Edits to a nanobody designed against a response regulator receiver domain

The target was a response regulator receiver domain from Tepidiphilus.

Target sequence: MAKKVLVVDGDENIVIALDFLLRRAGYEVAVARDGEEALSLTDSFAPDLILLETVLPKMDGFELCRRLRQDPRHAGRKILFLTARGREIDRAKGLALGADGYLTKPFSTRELLEHMERLLAPGAA

Starting nanobody (the binder), numbered sequentially along the chain: QVQLVESGGGSVQAGGSLRLSCAASGVTFNIVRLGWFRQAPGKQREFVAAISLIDGSTYYADSVKGRFTITRDNAKNTMYLQMDSLKPEDTAVYYCNARRPNPLGLAENYWGQGTQVTVSS

Folding the sequences together gives this model.
Amino acid sequence: MAKKVLVVDGDENIVIALDFLLRRAGYEVAVARDGEEALSLTDSFAPDLILLETVLPKMDGFELCRRLRQDPRHAGRKILFLTARGREIDRAKGLALGADGYLTKPFSTRELLEHMERLLAPGAA
Amino acid sequence: QVQLVESGGGSVQAGGSLRLSCAASGVTFNIVRLGWFRQAPGKQREFVAAISLIDGSTYYADSVKGRFTITRDNAKNTMYLQMDSLKPEDTAVYYCNARRPNPLGLAENYWGQGTQVTVSS
Repeated sequence: MAKKVLVVDGDENIVIALDFLLRRAGYEVAVARDGEEALSLTDSFAPDLILLETVLPKMDGFELCRRLRQDPRHAGRKILFLTARGREIDRAKGLALGADGYLTKPFSTRELLEHMERLLAPGAA
Repeated sequence: QVQLVESGGGSVQAGGSLRLSCAASGVTFNIVRLGWFRQAPGKQREFVAAISLIDGSTYYADSVKGRFTITRDNAKNTMYLQMDSLKPEDTAVYYCNARRPNPLGLAENYWGQGTQVTVSS
């Protein structure tokens, strides 16, 4: 049973690379390029995991995370920030808003997949 | 390790009030969020309220907005949930939760033992 991953990033090169990587790793993938599209796709695609950039058109990733965590329909979905914003305060803010993890660009393919496997493992809290 | 101890649960008539407390101890210096969840019989655990230790912002489930208030003692890693205008559907085990980053940037969640709240009609 393939896990469903929503990639939320406004950068076409990142989206293309992640789409290819994650499909090759066996995930079902959908892509959103802004926060409003991401909200809509979270509802219709029902992802198990959301890979979320903080800087997005229309609605930033922190606001998106906050909305998802307060919505009971989406409370159980995993949220991993995947972003160039690497300051300690930004990481703390993301986790305080309810994200399950925060991974700063640049990162290796192995690092990303390992974080995703940890978050998607049965019993992960 | 973070240890969480809840207190203040009990039985009350509908319309009544209770105040829950949660004391966090152990290695607490990088907790980023404190919160309350609840689980009624036969249901999944659900979010109730949280407070960010980064900026003090508070968050509430729609079902409790206007009735519950989360607060924190600024000098201590202790938080409170004031529960007013209680309804029978608020009956549940209430759990304190603390969230902190691990070195890999993933959230670590710590849970208390839970305290029973029972609201009679």

All structures were modeled, and the effects on binding are predictions that have not been tested by experiment.

Variant 1. A107Y was far inferior to the starting design by the score. In the binder's CDR3, A107 had formed a backbone-to-backbone hydrogen bond with target D100 and rested against that loop residue. With tyrosine, the binder could not be placed reliably. An aromatic ring was probably too bulky for a spot where the two main chains came so close.

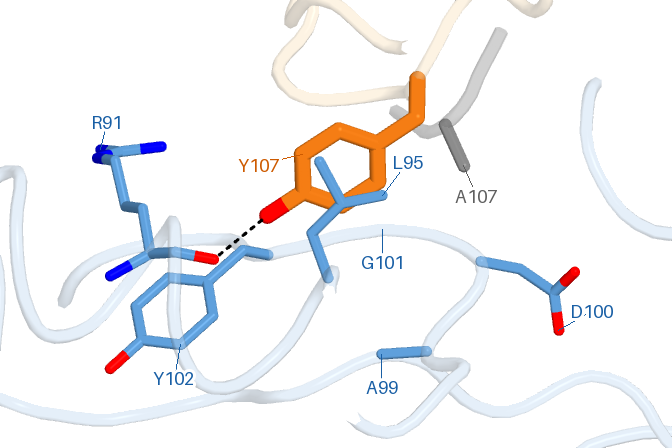
A107Y near target L95, A99, D100 and G101, with the old side chain in gray, the new one in orange and target residues in blue. In every panel, a dashed line is a polar contact in that particular model; the text goes by what most predictions agree on, which may be fewer bonds.

Variant 2. I54T was inferior by the score, leaving the starting design in place. The CDR2 isoleucine had leaned on A92 in a target helix. Threonine touched both A92 and A96, and binder R99 gained a salt bridge to target D100. These additions did not compensate, perhaps because a smaller, polar side chain suited the nonpolar alanine surface less well.

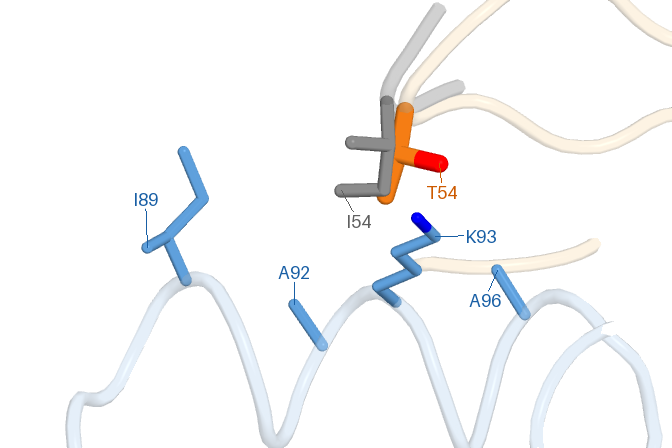
I54T beside target I89, A92, K93 and A96.

Variant 3. N102G+G105D, both in CDR3, was superior by the score and became the best design so far. Binder position 102 had no persistent target contact before or after. G105 had paired its backbone with Y102 in a target strand; aspartate kept that hydrogen bond, lay against Y102 and formed a salt bridge with target R91. Binder L104 also gained packing against target E114 and H115. The new charge pair was a plausible cause, although this variant alone could not separate the edits.

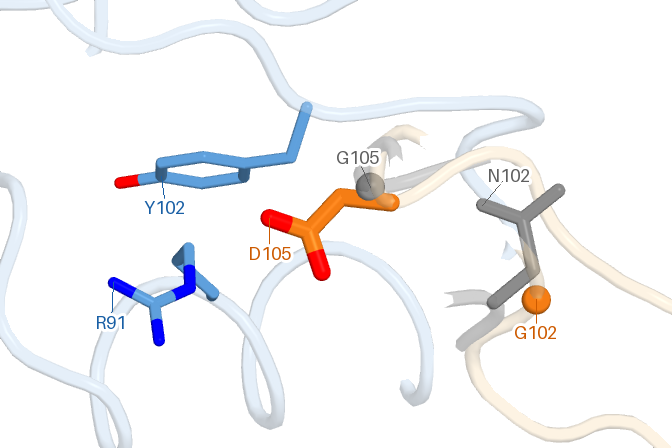
N102G+G105D, shown with target R91 and Y102.

Variant 4. By the score, L106Y was far inferior to the best design so far. The CDR3 leucine had nestled against target H115, R118 and L119, a helical surface where a leucine, a histidine ring and an arginine's aliphatic stem could offer nonpolar contact. Tyrosine left the binding mode uncertain, suggesting that its longer, rigid side chain did not fit there.

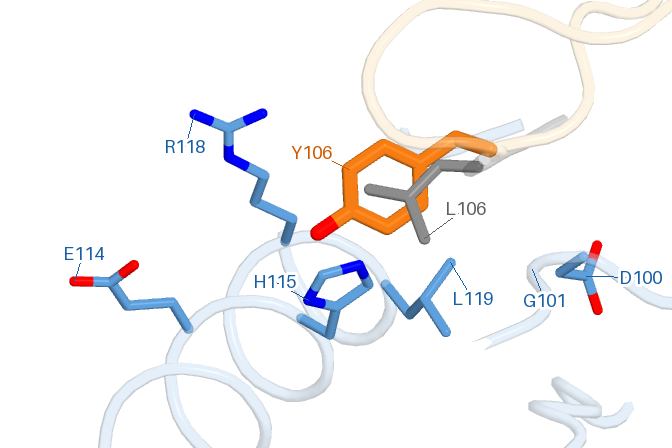
L106Y among target H115, R118 and L119.

Variant 5. A107L+N109Y proved far inferior by the score. Binder A107 had been paired with target D100, whereas N109, further along CDR3, had only grazed A125 at the target's C terminus. No dependable model of the complex emerged. Crowding at position 107 would agree with variant 1, but the tyrosine at 109 could also have contributed.

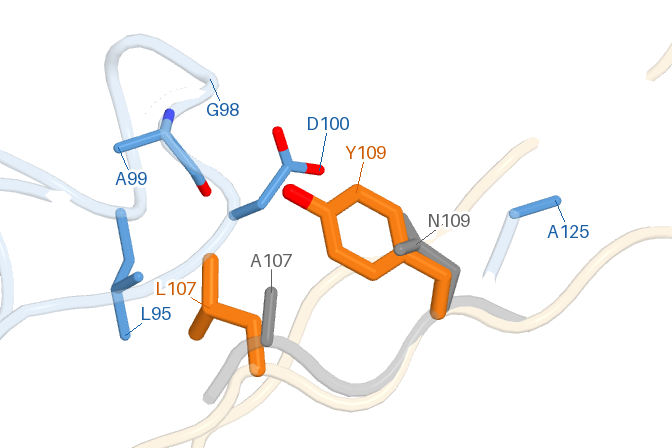
A107L+N109Y laid onto the earlier design's pose, with target L95, A99, D100 and A125.

Variant 6. D105G, which restored the original glycine while retaining N102G, was far inferior by the score. The backbone hydrogen bond to target Y102 survived, but the packing on Y102 and the salt bridge to target R91 disappeared. Binder L104 also lost its packing against target E114, H115 and R118. This reversal isolated the value of the aspartate, which appeared both to pair with R91 and to help seat the adjacent leucine.

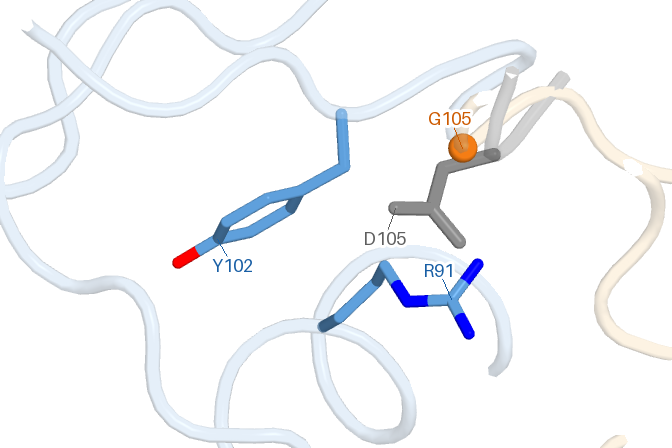
D105G next to target R91 and Y102.

Variant 7. The pair S52T+N109W was far inferior by the score. Both original residues had been marginal to the interface, with S52 in CDR2 just brushing target A96 and N109 just reaching target A125. Even so, the variant could not be positioned with confidence. Both edits added bulk, but the slight earlier contacts did not explain the result or single out either edit.

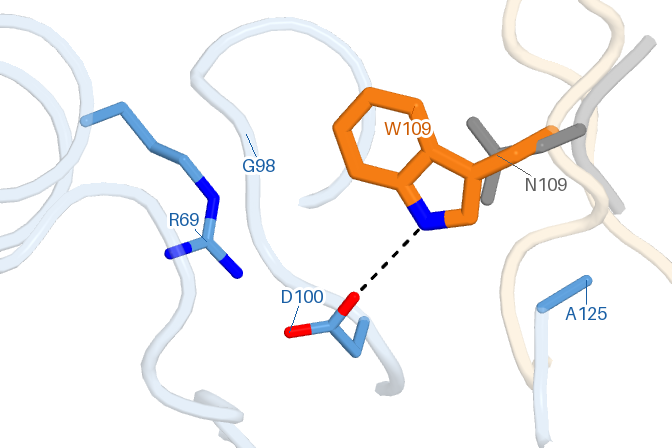
N109W, shown with target R69, G98, D100 and A125.

Variant 8. L104F+D105T was also far inferior by the score. Phenylalanine kept the binder's backbone hydrogen bond to target H115 and the contact with R118, but lacked leucine's packing on E114 and H115. Threonine kept the backbone pairing with target Y102 and added hydrogen bonds to the Y102 backbone and to H115, while giving up the R91 salt bridge and the packing on Y102. Binder R99 gained contact with target L95. Losing the charge probably mattered, given variant 6, though the phenylalanine's share was unresolved.

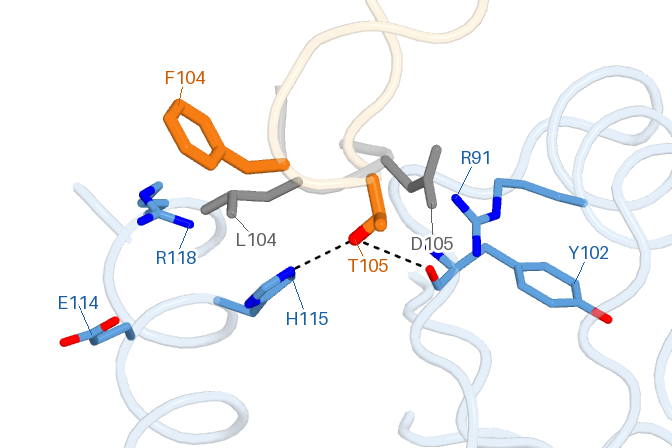
L104F+D105T with target R91, Y102, E114, H115 and R118.

Variant 9. With R33Q, the design was inferior by the score. The CDR1 arginine had hydrogen-bonded to the backbone of target A96 and L97 and lain against A96 and G98, where a helix gave way to a loop. Glutamine retained only the interactions with A96, although binder R99 picked up hydrogen bonds to the backbone of target L95 and G98. Arginine's reach and positive charge may have better suited the carbonyls exposed at a helix end.

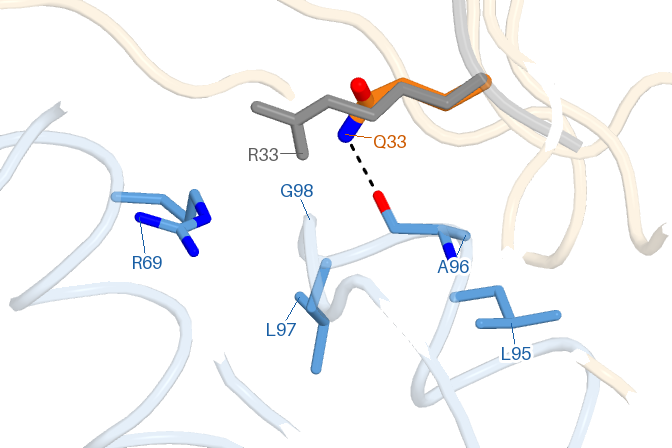
R33Q near target A96, L97 and G98.

Variant 10. L106S was far inferior to the best design so far by the score. Replacing the leucine that had packed against target H115, R118 and L119 with a small, polar serine left no reliable pose. Since the larger tyrosine had done the same, the site appeared to need both hydrophobic bulk and a close match in shape.

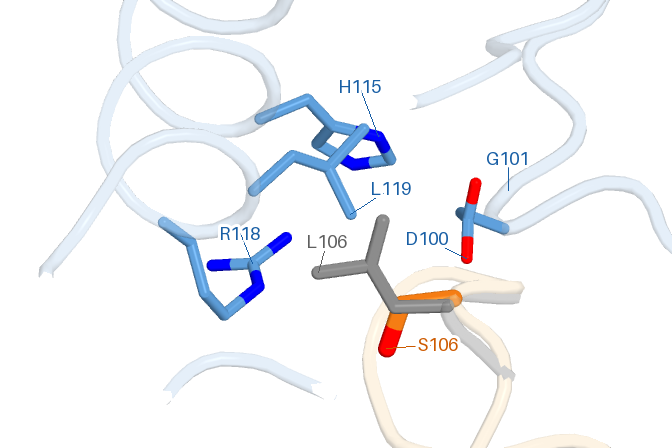
L106S facing target H115, R118 and L119.

Variant 11. For I54R, the result was far inferior by the score. Isoleucine had contacted target A92, whereas the arginine variant had no well-defined position on the target. A long, charged side chain was probably a poor match for this nonpolar patch, which also lay near target K93. Together with I54T, this suggested a preference for a hydrophobic residue.

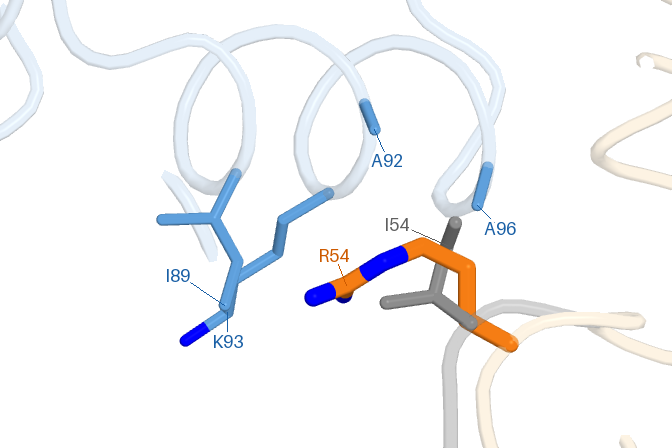
I54R alongside target I89, A92, K93 and A96.

Variant 12. A107T was far inferior by the score. Threonine preserved alanine's backbone pairing and packing with target D100 and added hydrogen bonds to the backbone of target A99 and D100. Elsewhere, binder I54 gained contact with target A96, and binder R99 bonded to the backbone of target G98. These contacts did not account for the decline. One possibility was that even a modest, branched side chain strained the close fit that alanine allowed.

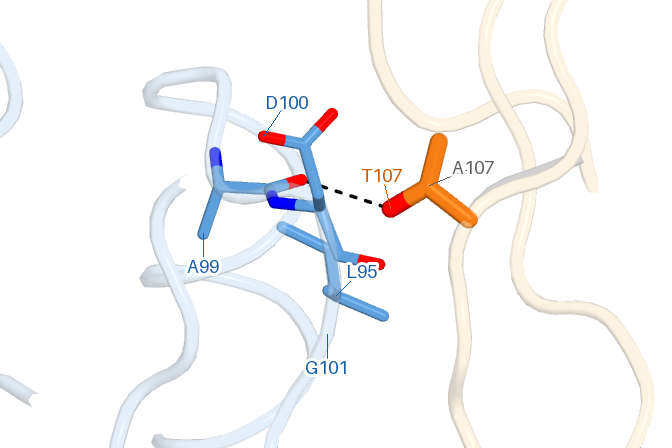
A107T against target L95, A99, D100 and G101.

Variant 13. N109D was superior by the score and was carried forward with N102G+G105D. Asparagine had made only glancing contact with target A125, and aspartate had no steady partner on the target. Binder I54 gained packing on target I89, and binder R99 both packed against target L95 and bonded to its backbone. Meanwhile, binder R33 lost its hydrogen bond to target L97, and binder Y59 lost contact with target Q70. The benefit therefore seemed indirect, perhaps arising from a shift in CDR3 or a change in overall charge.

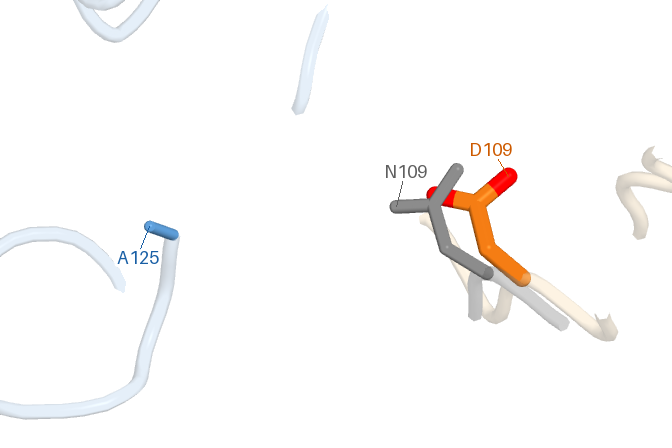
N109D, shown with target A125.

Variant 14. By the score, Y59T+A107N was far inferior to the best design so far. Y59 in CDR2 had rested on target R66 and L97, and binder A107 had paired with target D100. The modeled placement became unreliable. Every earlier enlargement of position 107 had accompanied a large decline, making asparagine a likely contributor, but shortening the side chain at 59 could not be ruled out.

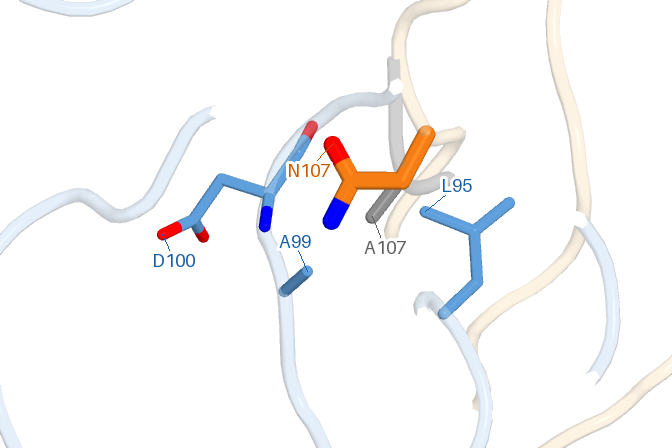
A107N near target L95, A99 and D100.

Variant 15. Y59M was superior by the score and joined the retained edits. Methionine packed against the same target residues as tyrosine, R66 and L97, and the backbone of neighboring binder T58 gained a hydrogen bond to R66. A slimmer, flexible hydrophobic side chain may have preserved the nonpolar contact while letting CDR2 settle closer to the target.

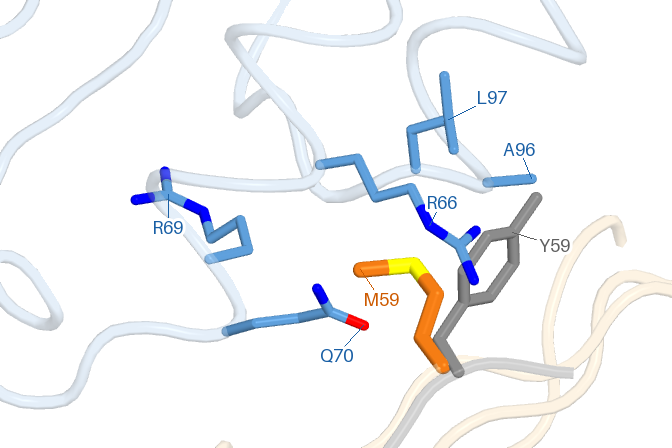
Y59M with target R66, R69, Q70 and L97.

Variant 16. T58Q was about level with the best design so far by the score and was not retained. Threonine and glutamine at this CDR2 position each hydrogen-bonded to target R66 through the binder's backbone. Because that bond did not involve the binder side chain, little change was understandable.

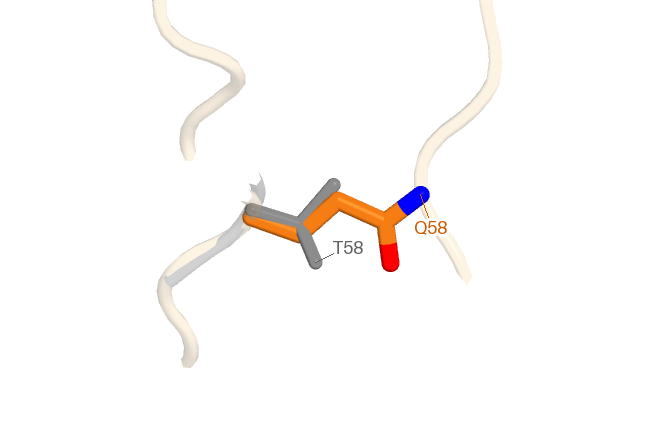
T58Q, with no target residue close enough to be drawn.

The best design overall was variant 15, which carried Y59M+N102G+G105D+N109D and was far superior to the starting design by the score. Its interface was predicted with confidence.

Final sequence: QVQLVESGGGSVQAGGSLRLSCAASGVTFNIVRLGWFRQAPGKQREFVAAISLIDGSTMYADSVKGRFTITRDNAKNTMYLQMDSLKPEDTAVYYCNARRPGPLDLAEDYWGQGTQVTVSS

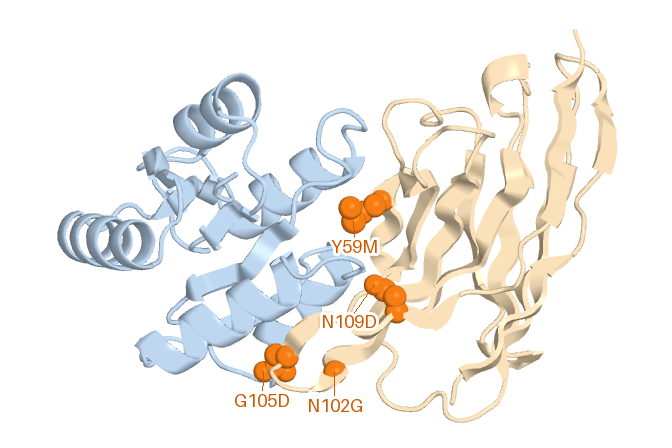
The whole final complex, with the target in pale blue, the binder in pale orange and the side chains that differ from the start as orange spheres.

The predictions favored a binder whose CDR3 residues 104 to 107 fitted closely against this target, with backbone hydrogen bonds to target H115, Y102 and D100. Within that stretch, they favored aspartate at 105 to pair with target R91, leucine at 106 against target H115, R118 and L119, and a small alanine at 107. Binder L104 added packing on target E114, H115 and R118, though it was never replaced on its own.

On the target helix spanning I89 to L97, the models favored hydrophobic isoleucine at binder position 54 and arginine over glutamine at 33, with binder V32, R99 and P101 also covering target L95. Methionine was preferred to tyrosine at binder position 59, against target R66 and L97, and nearby framework residues Y60 and D62 made backbone hydrogen bonds to target Q70. Aspartate was favored at binder position 109 despite having no steady contact, while 58 tolerated either threonine or glutamine.

The predictions argued against enlarging binder position 107, making 106 aromatic or small and polar, removing the negative charge at 105, or placing a polar or charged residue at 54. Added hydrogen bonds did not by themselves make a design better, and preserving shape and charge complementarity appeared to matter more for predicted binding.